A binder to this site faced a mixed chemical problem. Acidic side chains lay among aromatic ones, on a surface assembled from helix, strand and loop. Covering aromatic rings generally calls for nonpolar groups, whereas covering carboxylates costs them their water unless polar partners replace it. The target was a sequence annotated as acetolactate synthase from Rhodobacterales, possibly a single domain, and the binder was a 90-residue miniprotein. All structures and outcomes here were computed, so every statement about binding is a prediction from a modelled interface rather than a measurement.

Target sequence: MPIATTWRSTALALLCAAPALAEDAGLIALPSGREVAFHDVIWGEPGPTGLTLRFRFIEPELERALETMNYDEQESDMAYLCETYALDRIASSGPQPSQVVISISDRPVEFGTADPEAVQVFEAYSPEADGCVWEGF

Starting binder: NEQEEFRRYLTDEEFLKKVADKLDEYAPPRIAHILKRILHNLVLLVEEGGYISETGAQYVRAFIALGKAETKEEIEEAIKELQEIADANQ

The binder's third helix made most of the starting contacts. Its early turns met the target's Tyr71, Asp72 and Glu75, its middle met the target's Trp134 and terminal Phe137, and its far end reached the strand carrying the target's Phe122, Glu123 and Ala124. In each round, a script made one mutation in the best design so far, called the reference.

## Round 1: R37W

The predicted effect of R37W was strongly positive. The binder's Arg37, in the third helix, had formed salt bridges with the target's Glu75 and Glu123 while lying against Trp134. Tryptophan gave up the charge pairing but touched those same residues and extended to the target's Tyr71 and Gln74. The binder's His40 and Asn41 also gained hydrogen bonds to the target's Glu123, although His40 lost its bond to the Glu135 backbone. Broader coverage, with neighbours satisfying the acid, plausibly repaid the lost charge. This design became the reference.

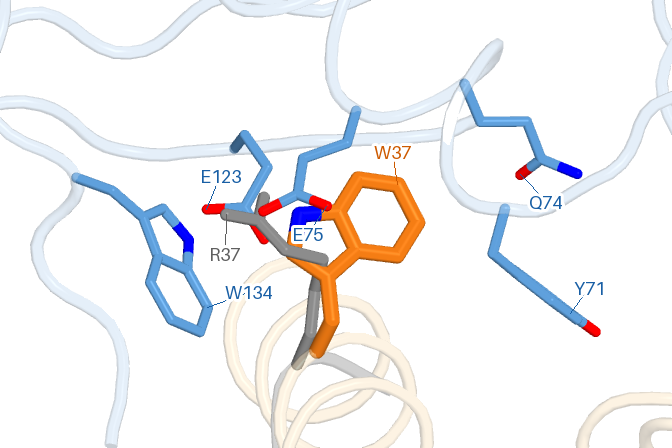
R37W, with the old side chain in gray, the new one in orange, and the target's Tyr71, Gln74, Glu75, Glu123 and Trp134 in blue. Here and below, any dashes link polar atoms that lie close in one sampled model; the text counts only contacts that most of the models share.

## Round 2: I38T

I38T had a negative predicted effect. The binder's Ile38 had rested against the target's Tyr71, whereas threonine kept no steady contact with the target. A shorter, more polar side chain was probably a poor cover for that ring. Isoleucine stayed.

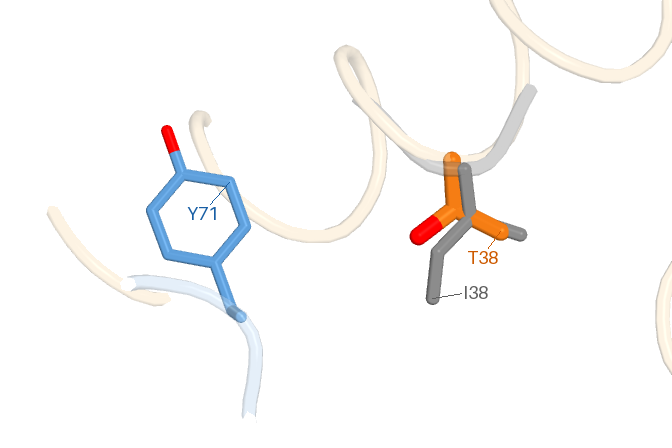
I38T beside the target's Tyr71.

## Round 3: H40K

For H40K, the predicted effect was positive. The binder's His40, midway along the helix, had hydrogen-bonded to the target's Glu123 and touched Trp134, Gly136 and Phe137. Lysine kept the Phe137 contact and bonded to the target's Glu135 backbone instead. Farther along, the binder's Glu48 gained contact with the target's Phe111 and a backbone hydrogen bond with Gly112, while the binder's Asn41 traded the target's Glu123 for Val121. A flexible cation may have suited these acidic surroundings and let the helix settle differently. The new reference carried both Trp37 and Lys40.

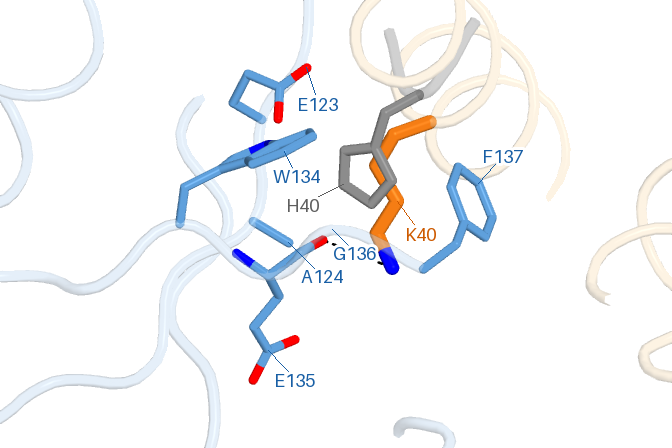
H40K with the target's Glu123, Trp134, Glu135, Gly136 and Phe137.

## Round 4: E48Y

E48Y gave a negative predicted effect. At the end of the helix, the binder's Glu48 had formed a salt bridge with the target's Arg54. Tyrosine still touched the target's Arg54 and Phe122 and added Val101, but lost the charge pairing, the Phe111 contact and the backbone bond to Gly112. The added ring apparently could not compensate, and glutamate was retained.

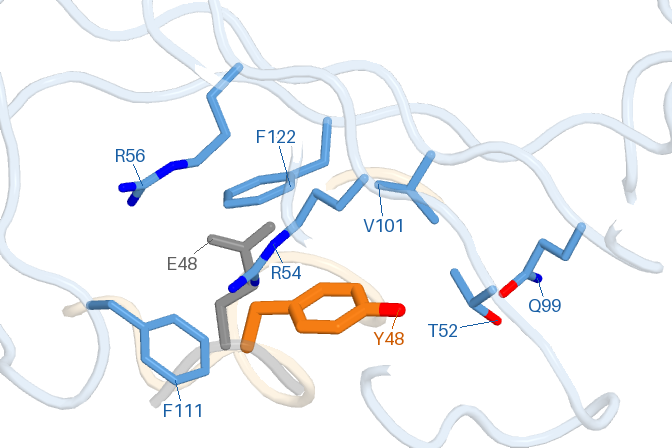
E48Y near the target's Arg54, Val101, Phe111 and Phe122.

## Round 5: L44M

With L44M, the predicted effect was strongly negative. The binder's Leu44 had sat across the target's strand residues Phe122, Glu123 and Ala124. Methionine exchanged Glu123 for Val101, and the binder's Glu48 and Tyr51 lost contacts with the target loop running from Phe111 to Ala114. Both side chains are hydrophobic, so the difference probably lay in shape. The reference was unchanged.

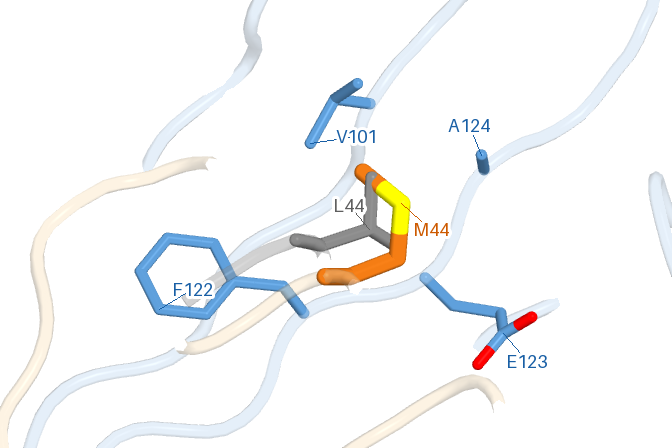
L44M among the target's Val101, Phe122, Glu123 and Ala124.

## Round 6: L44Y

The predicted effect of L44Y was strongly negative as well. Tyrosine on the binder hydrogen-bonded to the target's Gln99 and Glu135 and kept Phe122 and Ala124, but it too lost Glu123. The binder's Lys40 lost its backbone bond to the target's Glu135, and the binder's Val43 left the target's Phe137. New hydrogen bonds seemingly did not offset a poorer fit, so leucine remained.

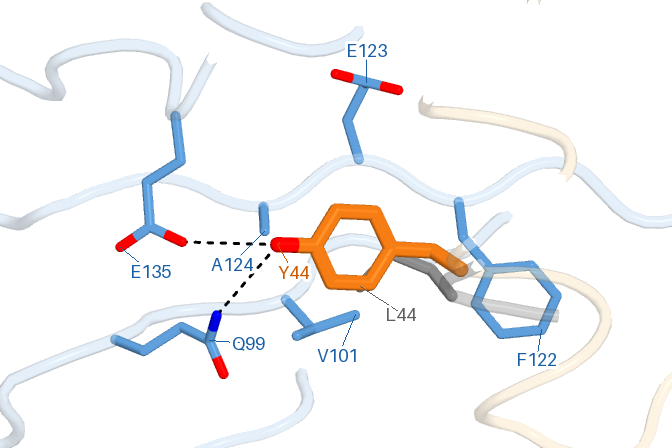
L44Y with the target's Gln99, Phe122, Glu123, Ala124 and Glu135.

## Round 7: L39V

L39V produced a negative predicted effect. Valine touched the target's Phe137, as the binder's Leu39 had, but the binder's Val43 lost that ring. The binder's Lys40 exchanged its backbone bond with the target's Glu135 for a salt bridge. The shorter side chain may have loosened the nest around Phe137, and valine also favors helices less than leucine does. The mutation was dropped.

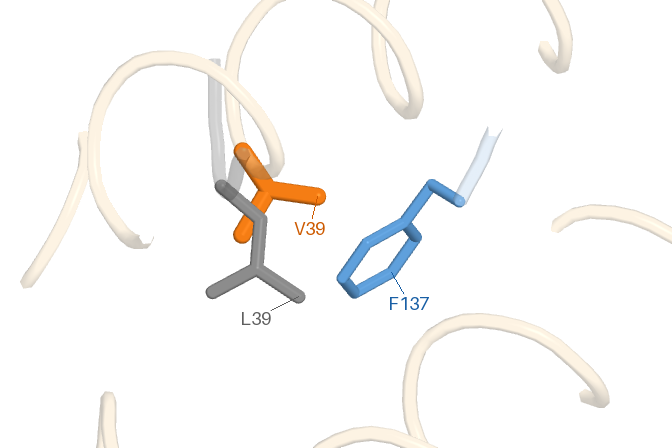
L39V next to the target's Phe137.

## Round 8: Y51F

For Y51F, the predicted effect was negative. The binder's Tyr51, in the loop after the third helix, had lain along the target's Ala114, Asp115 and Pro116. Phenylalanine kept only Pro116, and the binder's Glu48 lost its hold on the target's Phe111 and Gly112. The smaller, wholly nonpolar ring probably covered this loop less well. Tyrosine stayed.

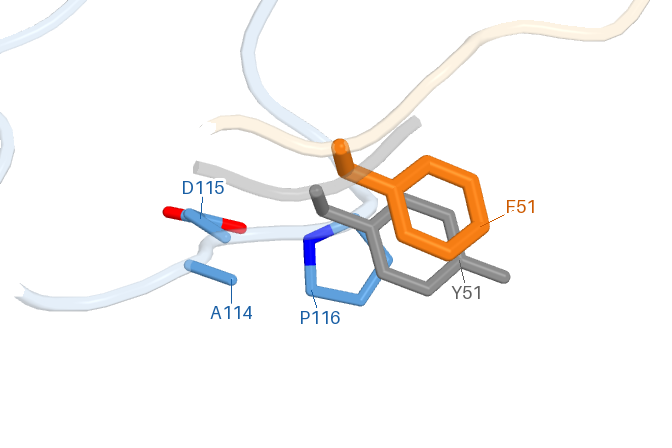
Y51F alongside the target's Ala114, Asp115 and Pro116.

## Round 9: L44F

L44F had a strongly negative predicted effect. Like methionine, phenylalanine reached the target's Val101 and kept Phe122 and Ala124 while losing Glu123. Two turns away, the binder's Trp37 lost the target's Glu75, Glu123 and Trp134, which suggested that the bulky ring had disturbed the seating of the helix. The reference kept Leu44.

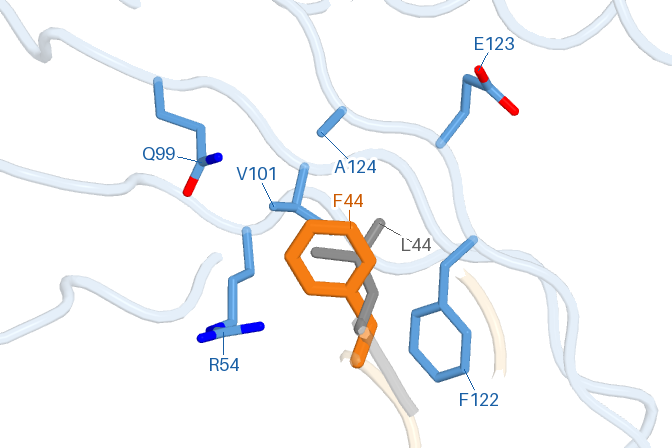
L44F amid the target's Val101, Phe122, Glu123 and Ala124.

## Round 10: R30K

The predicted effect of R30K was essentially neutral. Near the start of the helix, the binder's Arg30 had formed a salt bridge with the target's Asp72, and lysine did the same. Either cation seemed adequate. With no clear gain, arginine remained in the reference.

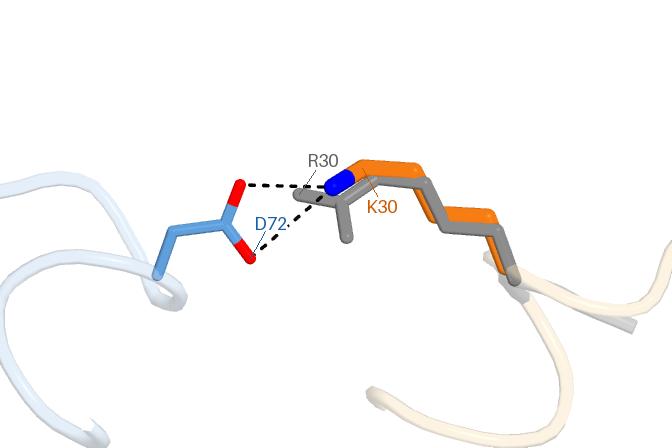
R30K opposite the target's Asp72.

## Round 11: W37R

W37R, which reversed the first mutation, had a positive predicted effect. Arginine gave up tryptophan's contacts with the target's Tyr71 and Gln74, stayed against Trp134, and restored the salt bridges to Glu75 and Glu123. The binder's Lys40 lost its bond to the target's Glu135 backbone. This design became the reference.

The background mattered: tryptophan had been favored when the binder carried His40, and arginine was favored with Lys40. Perhaps tryptophan had relied on His40 to help satisfy the target's Glu123, although the contacts did not settle this. An earlier substitution can be worth retesting once a neighbour has changed.

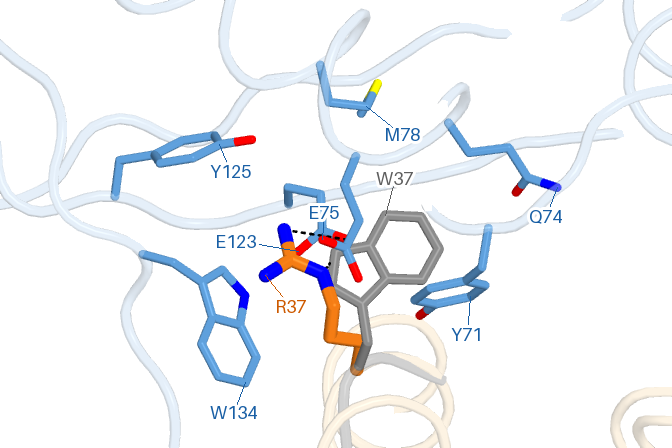
W37R with the target's Tyr71, Gln74, Glu75, Glu123 and Trp134.

## Round 12: L44F

Tried with Arg37 in the binder, L44F gave a strongly negative predicted effect. The ring touched the target's Gln99, Val101, Phe122 and Ala124 but again lost Glu123, and the binder's Tyr51 came away from the target's Ala114. The earlier penalty therefore could not be blamed solely on disturbing Trp37. Leucine was kept.

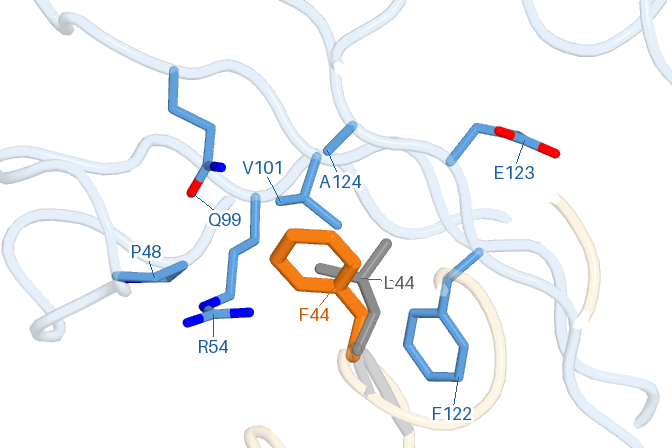
L44F near the target's Gln99, Val101, Phe122, Glu123 and Ala124.

## Round 13: L44V

The predicted effect of L44V was negative, though milder than that of phenylalanine. Valine also swapped the target's Glu123 for Val101. The binder's Glu47 lost a salt bridge with the target's Arg54, and the binder's Glu48 lost the target's Phe111 and Gly112. Since a smaller side chain also fell short, excess bulk could not be the whole explanation. Leucine's particular shape seemed to matter, and it stayed.

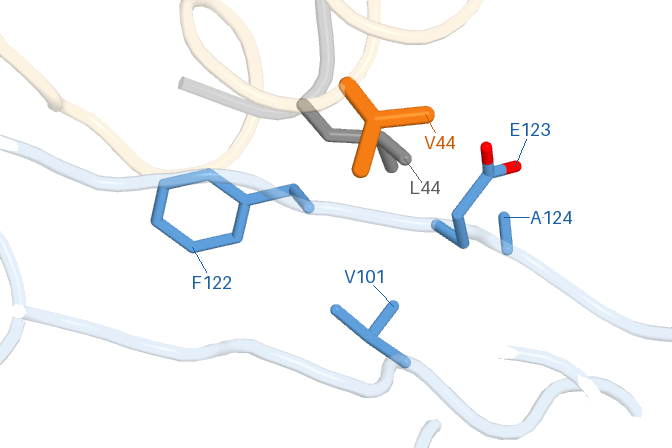
L44V with the target's Val101, Phe122, Glu123 and Ala124.

## Round 14: I34F

With I34F, the predicted effect was negative. The binder's Ile34 and its replacement both touched the target's Tyr71, and the binder's Asn41 even gained contact with the target's Phe122. The contacts did not explain the decline, but pairing one aromatic ring with another brought no predicted advantage here. Isoleucine was retained.

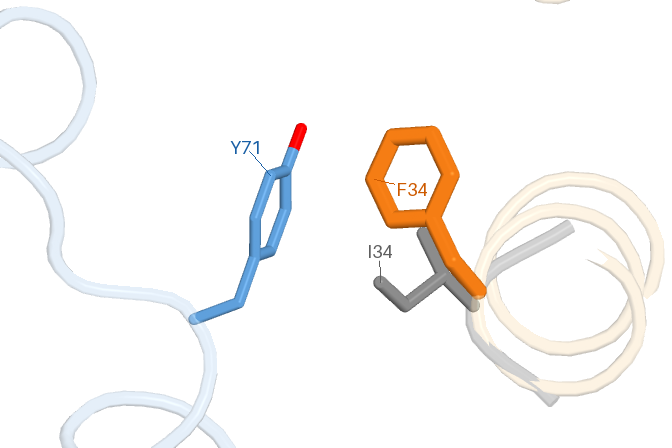
I34F beside the target's Tyr71.

## Round 15: R37E

R37E had a strongly negative predicted effect. Glutamate still touched the target's Glu75 and Trp134, but it put a negative charge close to Glu75 and Glu123, where the binder's Arg37 had made salt bridges. Repulsion was the likely cause, since neutral tryptophan had been accommodated here. The reference kept arginine.

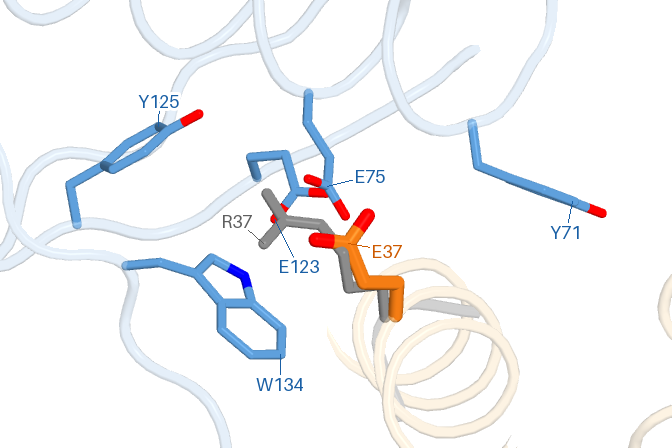
R37E near the target's Glu75, Glu123 and Trp134.

## Round 16: Y51W

For Y51W, the predicted effect was about neutral. Tryptophan covered the target's Ala114, Asp115 and Pro116, just as the binder's Tyr51 had. The hydroxyl itself thus seemed dispensable, provided the ring had enough reach or a polar group of its own. Tyrosine remained in the reference.

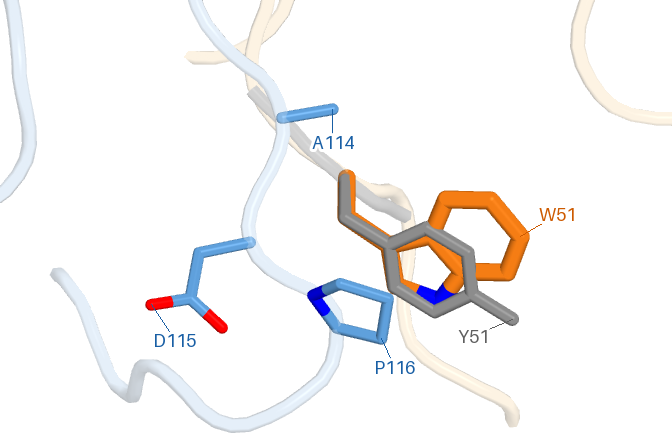
Y51W along the target's Ala114, Asp115 and Pro116.

## Round 17: K40F

The predicted effect of K40F was strongly negative. The binder's Lys40 had touched only the target's Phe137, whereas phenylalanine spread over Ala124 and the stretch from Trp134 to Phe137. The binder's Lys36 gained a hydrogen bond to that terminal residue's backbone, but the binder's Val43 lost contact with it. Replacing a cation with a nonpolar ring in acidic surroundings probably cost more than the wider contact returned. Lysine stayed.

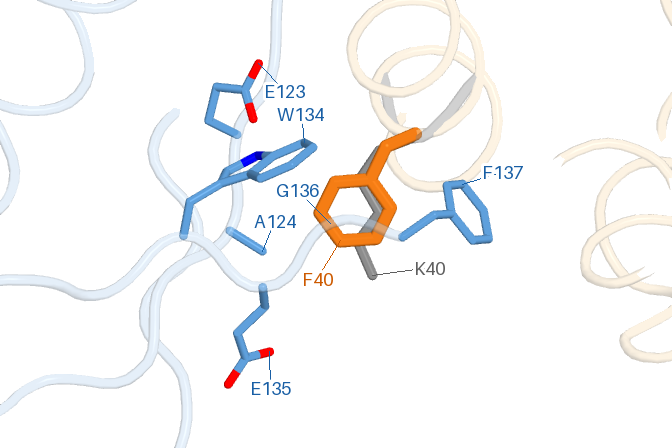
K40F with the target's Ala124, Trp134, Glu135, Gly136 and Phe137.

## What the target wanted

The best design overall was the reference from round 11. It differed from the start only by H40K, yet its predicted binding was far better, and its interface was modelled with confidence.

Final binder: NEQEEFRRYLTDEEFLKKVADKLDEYAPPRIAHILKRILKNLVLLVEEGGYISETGAQYVRAFIALGKAETKEEIEEAIKELQEIADANQ

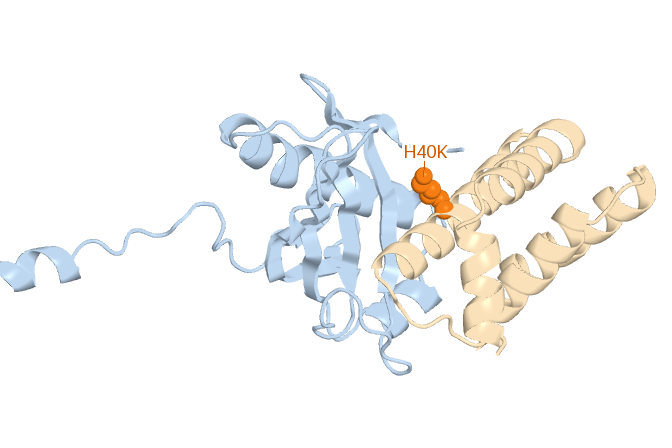
The whole final complex, with the target in pale blue, the binder in pale orange and the side chain changed by H40K as orange spheres.

The predictions favored positive charge along the early and middle turns of the binder's third helix. That meant arginine or lysine at position 30 for the target's Asp72, lysine at 40 near the target's acidic end, and, alongside that lysine, arginine at 37 for the target's Glu75 and Glu123. At the far end the preferred charge reversed, with the binder's Glu48, joined by Glu47, meeting the target's Arg54.

The nonpolar positions appeared to need particular shapes. The models favored the binder's Ile34 and Ile38 against the target's Tyr71, leucine at 39 against the target's Phe137, and tyrosine or tryptophan at 51 along the target's Ala114 to Pro116. Above all, they favored leucine at 44, which among the side chains tried there was alone in spanning the target's Phe122, Glu123 and Ala124.

The predictions argued against an acid at binder position 37, smaller side chains at 38, 39 or 51, aromatic replacements at 34 or 48, phenylalanine at 40, and every tested substitute for Leu44. Matching charge and shape was a better guide to predicted binding than simply touching more of the target.